Client: The target is Cyclin-A2, with this sequence: MTIVYSFSFQFLGELSLIDADPYLKYVPSVIAGAAFHLALQTVTGQSWPESLVQKTGYTLESLKPCLLDLQQTYLRAPQHAQQSIREKYKHAKYHGVSLLSPPDTLHA

The starting minibinder is: QSFREILRKADRKNRKAVRKVKKAEKRGSSSRKIKRAVRIAEKVFKINLKKVMKEFLKVIKEYMNN

Predicted starting complex, target first:
């Protein structure tokens, strides 16, 4: 579980690097927090727990604009012109995390 | 030193680089100068995102306890 979550998180972070727009309008901590939350929901179906809010200082609400952009990037990734990141994370070495179903609805 | 301090430092460096892009746009700099500032900001972003993600990976391992 931890390794699948870790690779899903890394995959989502790398997706944000493909296009500077929209992601240059967010600071790195917000993008990482959004990727962290979206990976958790993808892998476990769970929302961001209060203990992680206290540990990181991020609420789901503070991350919401970046989360929505990242969710759309994730949903649209199969149709993106650049596929190198998805192909990398399809490999068994990364547990095929790019093949996991993106969440259609973000939990608050 | 701490998780939150590392994040604030990375964010501060990123904001500085983005501010240079906005300053160049406001001055009416050439398209070449603006594109160069954007490439620098993208490089700063990439470096600092990797640093922040490394710290988040520690949190993932701690939270999952596996």
């Amino acid at each position: 579980m931890t390794i699948v979550y870790s690779f899903s998180f890394q995959f989502l972070g790398e997706l944000s690097l493909i296009d500077a727009d929209p992601y240059l309008k967010y600071v790195p901590s917000v993008i990482a927090g959004a990727a962290f939350h979206l990976a958790l929901q993808t892998v476990t179906g769970q929302s961001w727990p209060e203990s992680l809010v206290q540990k990181t200082g991020y609420t789901l609400e503070s991350l919401k604009p970046c989360l929505l952009d990242l969710q759309q990037t994730y949903l649209r990734a199969p149709q993106h012109a650049q596929q190198s990141i998805r192909e990398k994370y399809k490999h068994a070495k990364y547990h095929g995390v790019s093949l996991l179903s993106p969440p259609d609805t973000l939990h608050a | 030193q701490s998780f939150r301090e590392i994040l604030r430092k990375a964010d501060r460096k990123n904001r500085k680089a983005v501010r240079k892009v906005k300053k160049a746009e406001k001055r009416g700099s050439s398209s070449r100068k603006i594109k160069r500032a954007v490439r620098i900001a993208e490089k700063v972003f990439k470096i600092n995102l990797k640093k922040v993600m490394k710290e988040f990976l520690k949190v993932i391992k701690e939270y999952m306890n596996n």

Consultant: The structures and binding changes discussed here are all computational predictions, not experimental observations.

Client: The first trial changes the binder's N to V at position 14 and E to K at position 42. What happens?

Consultant: The modelled interface improves, and this design becomes the incumbent. In the binder's first helix, V14 rests on the target's P28 as asparagine did, but offers a nonpolar surface better suited to a proline ring. In the second helix, E42 lay against the target's A20, whereas K42 forms a salt bridge with D21 and touches L24. Either substitution could be responsible.

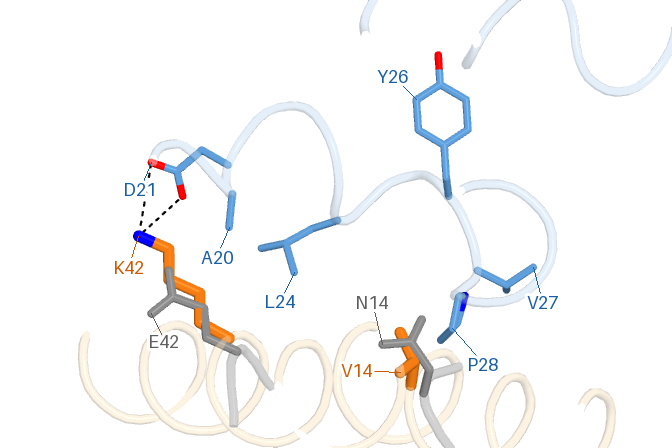
E to K at position 42 and N to V at position 14 near the target's D21, L24 and P28, with old side chains gray, new ones orange and target residues blue. Throughout, dashed lines are the polar contacts of just the one model drawn; the text goes by what most predictions agree on, which may be fewer bonds.

Client: What about D to N at position 11, K to R at position 50 and M to F at position 64?

Consultant: The result is expected to be a stronger binder, so all three carry forward. N11 keeps aspartate's hydrogen bonds to the side chain and backbone of the target's S29, perhaps at a lower cost for shedding water because it is uncharged. F64 adds the target's T2 to an existing contact with Y5. R50, like lysine, only grazes L17.

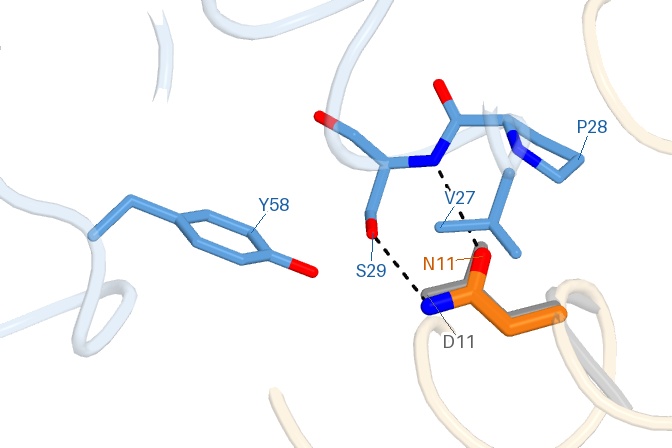
D to N at position 11, beside the target's V27, P28 and S29.

Client: And N to Y at position 11 with V to F at position 38?

Consultant: The modelled interface deteriorates sharply, and the incumbent stays. Y11 still touches the target's V27 but loses the hydrogen bonds to S29. F38 reaches the target's L24, where valine only brushed D21. I suspect the lost bonds matter most, since tyrosine is too long to put its polar group where asparagine does.

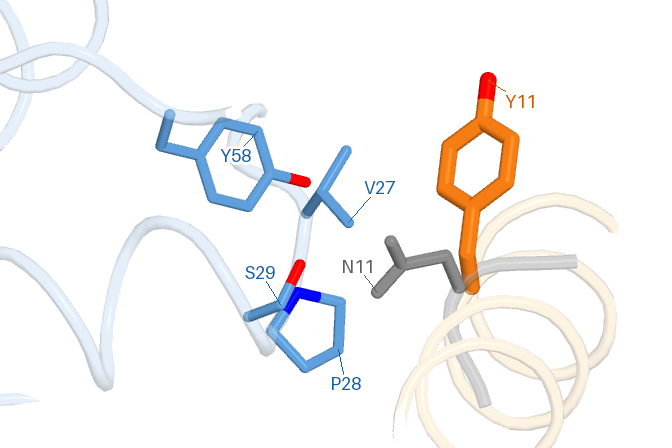
N to Y at position 11, with the target's V27, P28 and S29.

Client: Next come L to S at position 7, N to Y at position 48 and E to R at position 62.

Consultant: Together they are predicted to weaken binding and are dropped. L7 lay against the target's S29, which the shorter serine scarcely reaches. Y48 stays as marginal to the target's P28 as asparagine was. R62 loses a faint contact with the target's K55 and puts a positive charge near that lysine. Reduced packing and charge repulsion are both plausible causes.

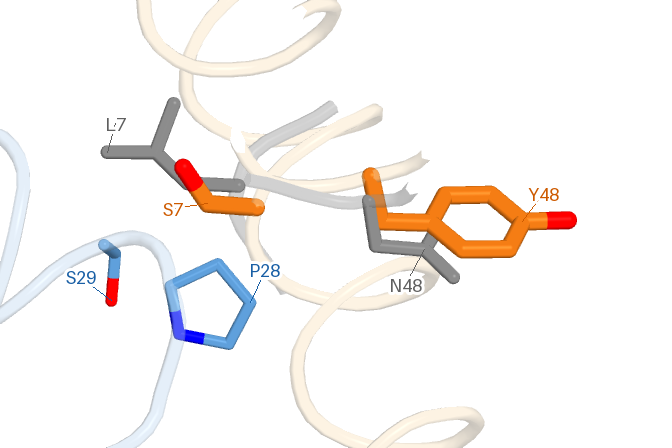
L to S at position 7 and N to Y at position 48, near the target's P28 and S29.

Client: How do F to P at position 3, R to Q at position 4 and F to Y at position 64 fare?

Consultant: This design is expected to be a much weaker binder and is set aside. F3 covered the target's K55 and T56, and R4 hydrogen-bonded to the backbone of Q54 and K55. Neither replacement holds a lasting contact. Y64 keeps the target's T2 and Y5, so the damage probably comes from releasing the start of the first helix.

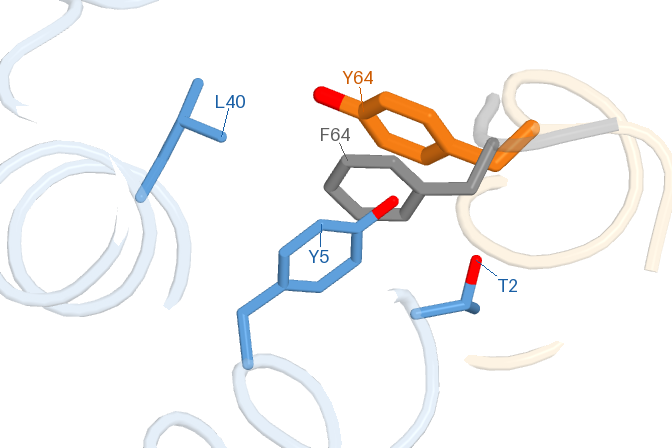
F to Y at position 64, beside the target's T2 and Y5.

Client: Suppose we take R to F at position 4, I to V at position 60 and Y to R at position 63?

Consultant: That is predicted to impair binding severely, so none is kept. F4 leans on the target's K55 and T56 but cannot supply arginine's hydrogen bonds. The smaller V60 keeps the target's F36 and meets Y5 and L52, but loses F9. R63 trades ring packing on the target's P49 for a hydrogen bond to S51. The new contacts apparently fail to repay those lost.

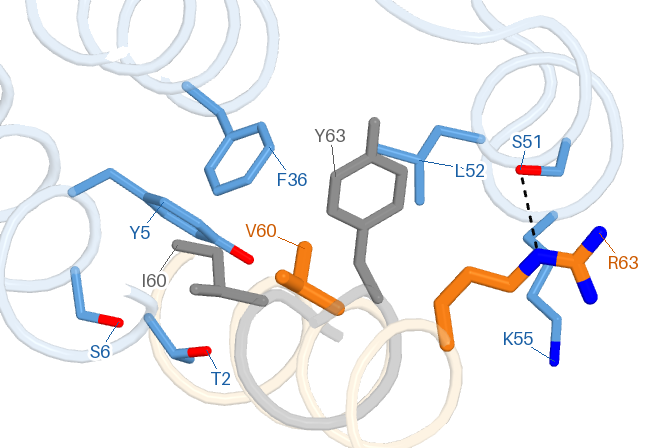
I to V at position 60 and Y to R at position 63, among the target's Y5, F36, S51 and L52.

Client: What follows from N to L at position 11, V to Y at position 52 and F to M at position 64?

Consultant: Predicted binding is far weaker, and the incumbent stands. The binder cannot be placed reliably, so its new contacts are unknown. Leucine cannot reproduce N11's side-chain hydrogen bonding to the target's S29, and tyrosine may be too large where V52 met P28. F64 had touched the target's T2 and Y5. Any assignment of blame is tentative.

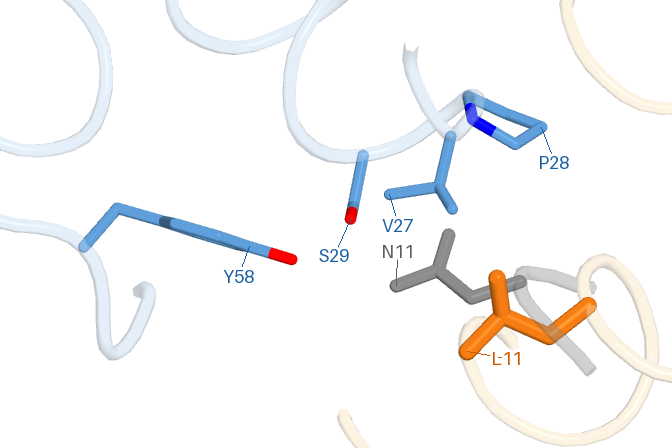
N to L at position 11, shown with the target's V27, P28 and S29.

Client: Then there is L to Y at position 7, K to R at position 42 and V to A at position 59.

Consultant: The modelled interface deteriorates, and these are discarded. Y7 keeps the target's S29, adds Y58 and hydrogen-bonds to the backbone of T56. R42 exchanges the salt bridge to the target's D21 for backbone hydrogen bonds to L17 and I18. A59 retains the target's K55 but no longer reaches L52. Losing that nonpolar packing may contribute, though the contacts give no clear explanation.

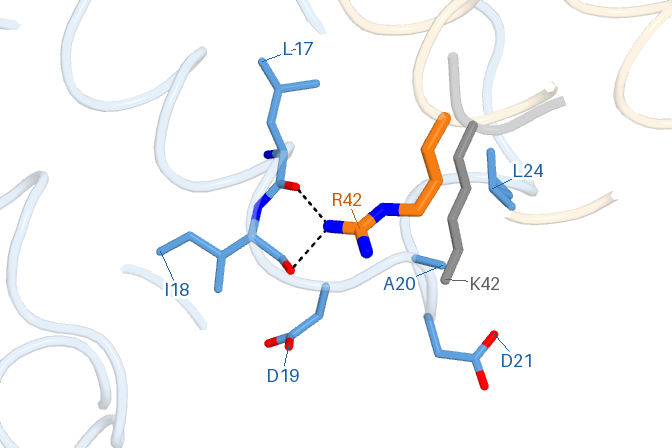
K to R at position 42, near the target's L17, I18, A20 and D21.

Client: What about A to I at position 10 and F to M at position 64?

Consultant: Predicted binding is essentially unchanged, so the incumbent remains. A10 only skimmed the target's P28, and I10 finds no stable contact. M64 keeps the target's Y5 and swaps T2 for F36. Methionine appears acceptable here, which makes it an unlikely cause of the earlier unplaceable design.

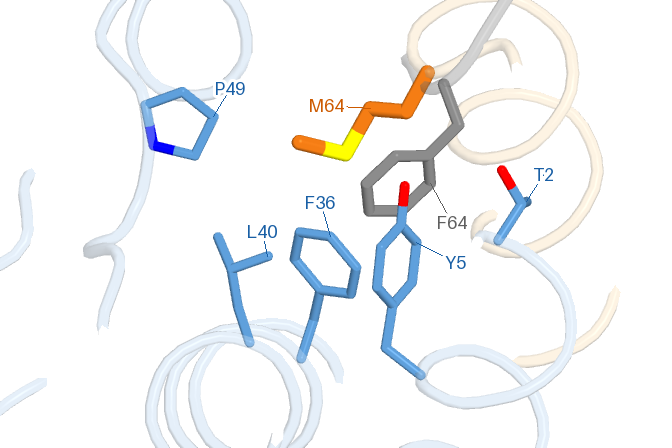
F to M at position 64, with the target's T2, Y5 and F36.

Client: And A to F at position 41 with L to F at position 49?

Consultant: The pair is predicted to weaken binding and is not retained. F41 rests on the target's L24, which alanine hardly reached. F49 keeps leucine's contacts with the target's L17, P28 and I31 and adds G13 and A32. However, the binder's F45, lying between them, loses the target's A20 and Y23. The added rings may crowd it: touching more residues need not mean fitting better.

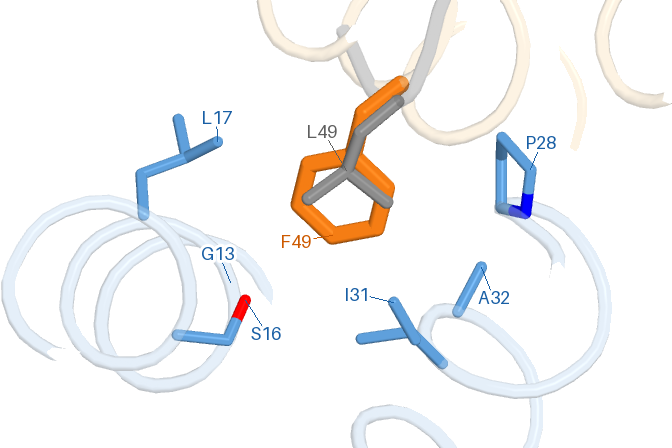
L to F at position 49, among the target's G13, L17, P28, I31 and A32.

Client: How about V to Q at position 14, L to I at position 49 and L to G at position 57?

Consultant: A far weaker binder is expected, and the incumbent holds. Q14 still meets the target's P28, and I49 preserves L17, P28 and I31. But L57 covered the target's S6, F9 and Q10, whereas glycine barely reaches F9. It is the likeliest culprit, because it removes a hydrophobic side chain and tends to destabilize helices.

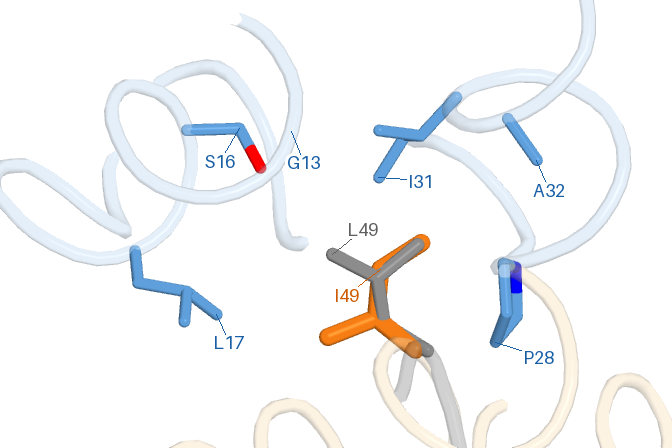
L to I at position 49, beside the target's L17, P28 and I31.

Client: Now consider A to M at position 10, K to Y at position 46 and L to M at position 57.

Consultant: The modelled interface is about as good as before, and the incumbent is kept. M10 remains peripheral to the target's P28, and Y46 lies on L17 as lysine did. M57 preserves the contacts with the target's S6, F9 and Q10, consistent with this position needing nonpolar bulk rather than leucine specifically.

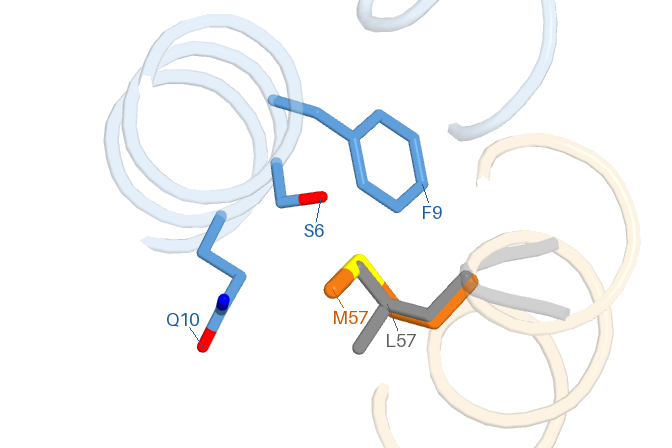
L to M at position 57, against the target's S6, F9 and Q10.

Client: What comes of R to E at position 4 and E to L at position 62?

Consultant: They are predicted to impair binding and are left behind. E4 cannot donate arginine's hydrogen bonds to the backbone of the target's Q54 and K55. L62 loses glutamate's slight contact with K55, along with the complementary charge. Either loss could matter.

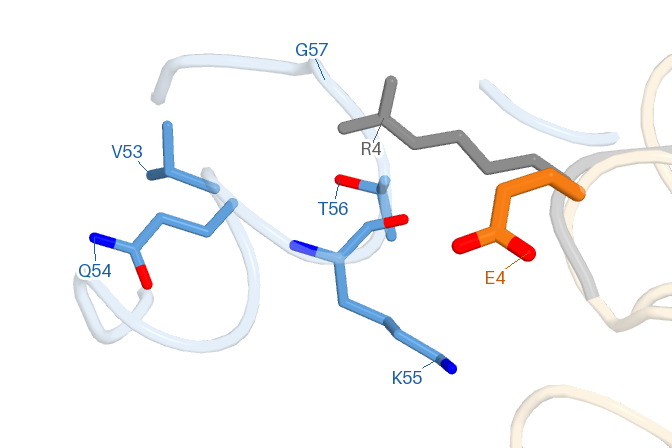
R to E at position 4, near the target's Q54, K55 and T56.

Client: And R to E at position 4 with K to R at position 22 and F to L at position 45?

Consultant: Predicted binding holds about level, leaving the incumbent in place. E4 again loses the hydrogen bonds, and position 22 stays off the interface. L45 keeps the target's L17, L24 and I31, giving up A20 and Y23 while gaining P28. Either leucine offsets a cost at position 4, or that cost is small and position 62 mattered more in the previous trial.

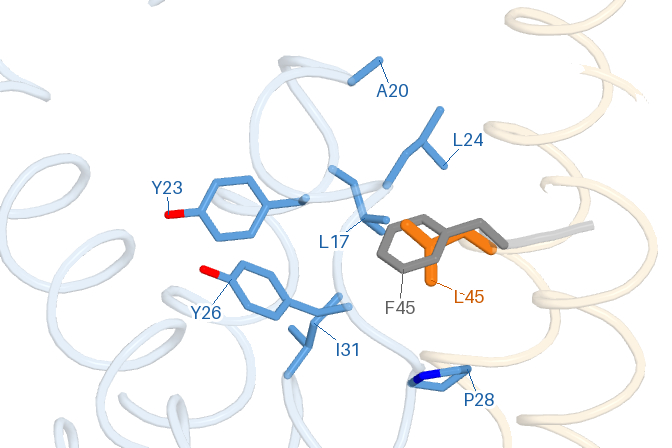
F to L at position 45, among the target's L17, L24, P28 and I31.

Client: What about V to L at position 52 and F to M at position 64?

Consultant: There is no appreciable change in predicted binding, and neither is adopted. L52 adds the target's S29 to valine's contact with P28. M64 retains the target's T2 and Y5 and also touches M1. Both sites seem to accept these modest hydrophobic exchanges.

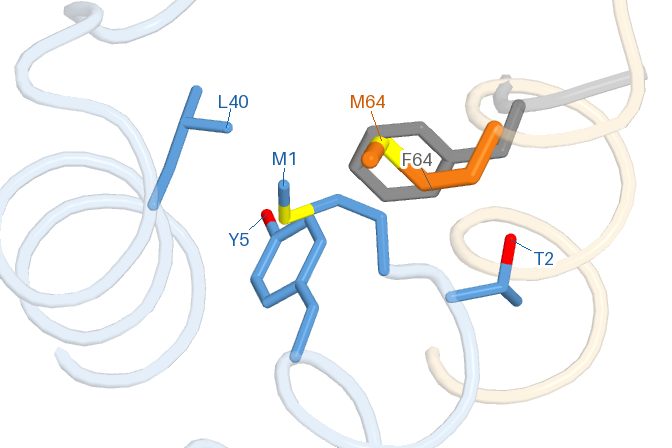
F to M at position 64, beside the target's M1, T2 and Y5.

Client: How do V to T at position 38, F to L at position 45 and I to M at position 60 turn out?

Consultant: They are predicted to strengthen binding, giving a new incumbent. T38 stays marginal, as valine was. L45 loses the target's A20 but gains P28, keeping L17, Y23, L24 and I31. The flexible M60 adds the target's Y5 and S6 to F9 and F36. The binder's V18 and A41 also settle against the target's L24. Better nonpolar fit probably explains the gain, though no substitution is isolated. Notably, K42's salt bridge to the target's D21 disappears, so it seems dispensable.

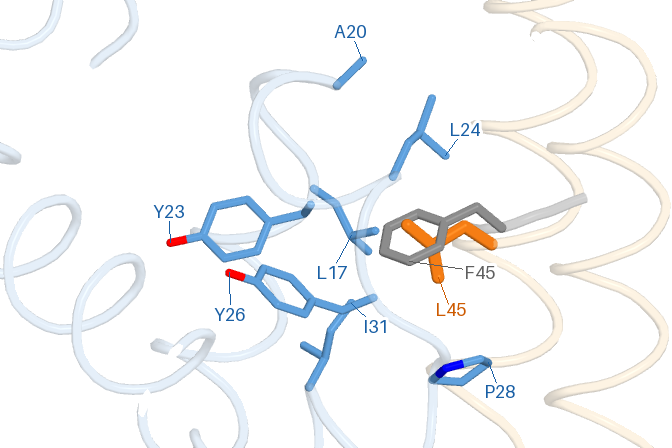
F to L at position 45, with the target's L17, Y23, L24, P28 and I31.

Client: Which design is best overall?

Consultant: That one, which is expected to be a much stronger binder than the start and has a confidently predicted interface. It carries N11, V14, T38, K42, L45, R50, M60 and F64: QSFREILRKANRKVRKAVRKVKKAEKRGSSSRKIKRATRIAKKVLKINLRKVMKEFLKVMKEYFNN

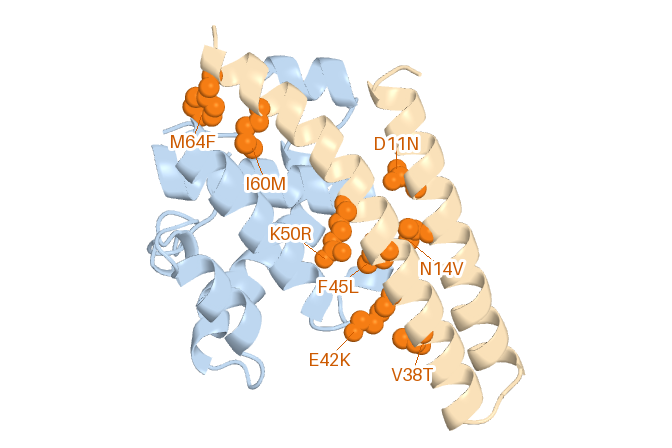
The final complex, with the target pale blue, the binder pale orange and side chains that differ from the start as orange spheres.

Client: So what does this target want from a binder?

Consultant: The predictions favor a hydrophobic stripe along the binder's second helix. L45 and L49 cover the target's L17, P28 and I31. M53, F56, L57 and M60 gather around the target's F9, with F56 and M60 also meeting F36, although positions 53 and 56 are never varied. Position 52 accepts valine or leucine, and 64 accepts phenylalanine or methionine. V59 and Y63 appear worth keeping against the target's L52 and P49.

On the first helix, they favor a compact hydrogen-bonding residue such as asparagine at position 11, facing the target's S29, together with F3, L7 and V14 for packing. Arginine is the safest choice at position 4, as is glutamate at 62 on the second helix.

They disfavor large or nonpolar replacements at 11, proline at 3, glycine at 57 and paired aromatic rings at 41 and 49. Since every trial combines substitutions, these single-position preferences remain inferences.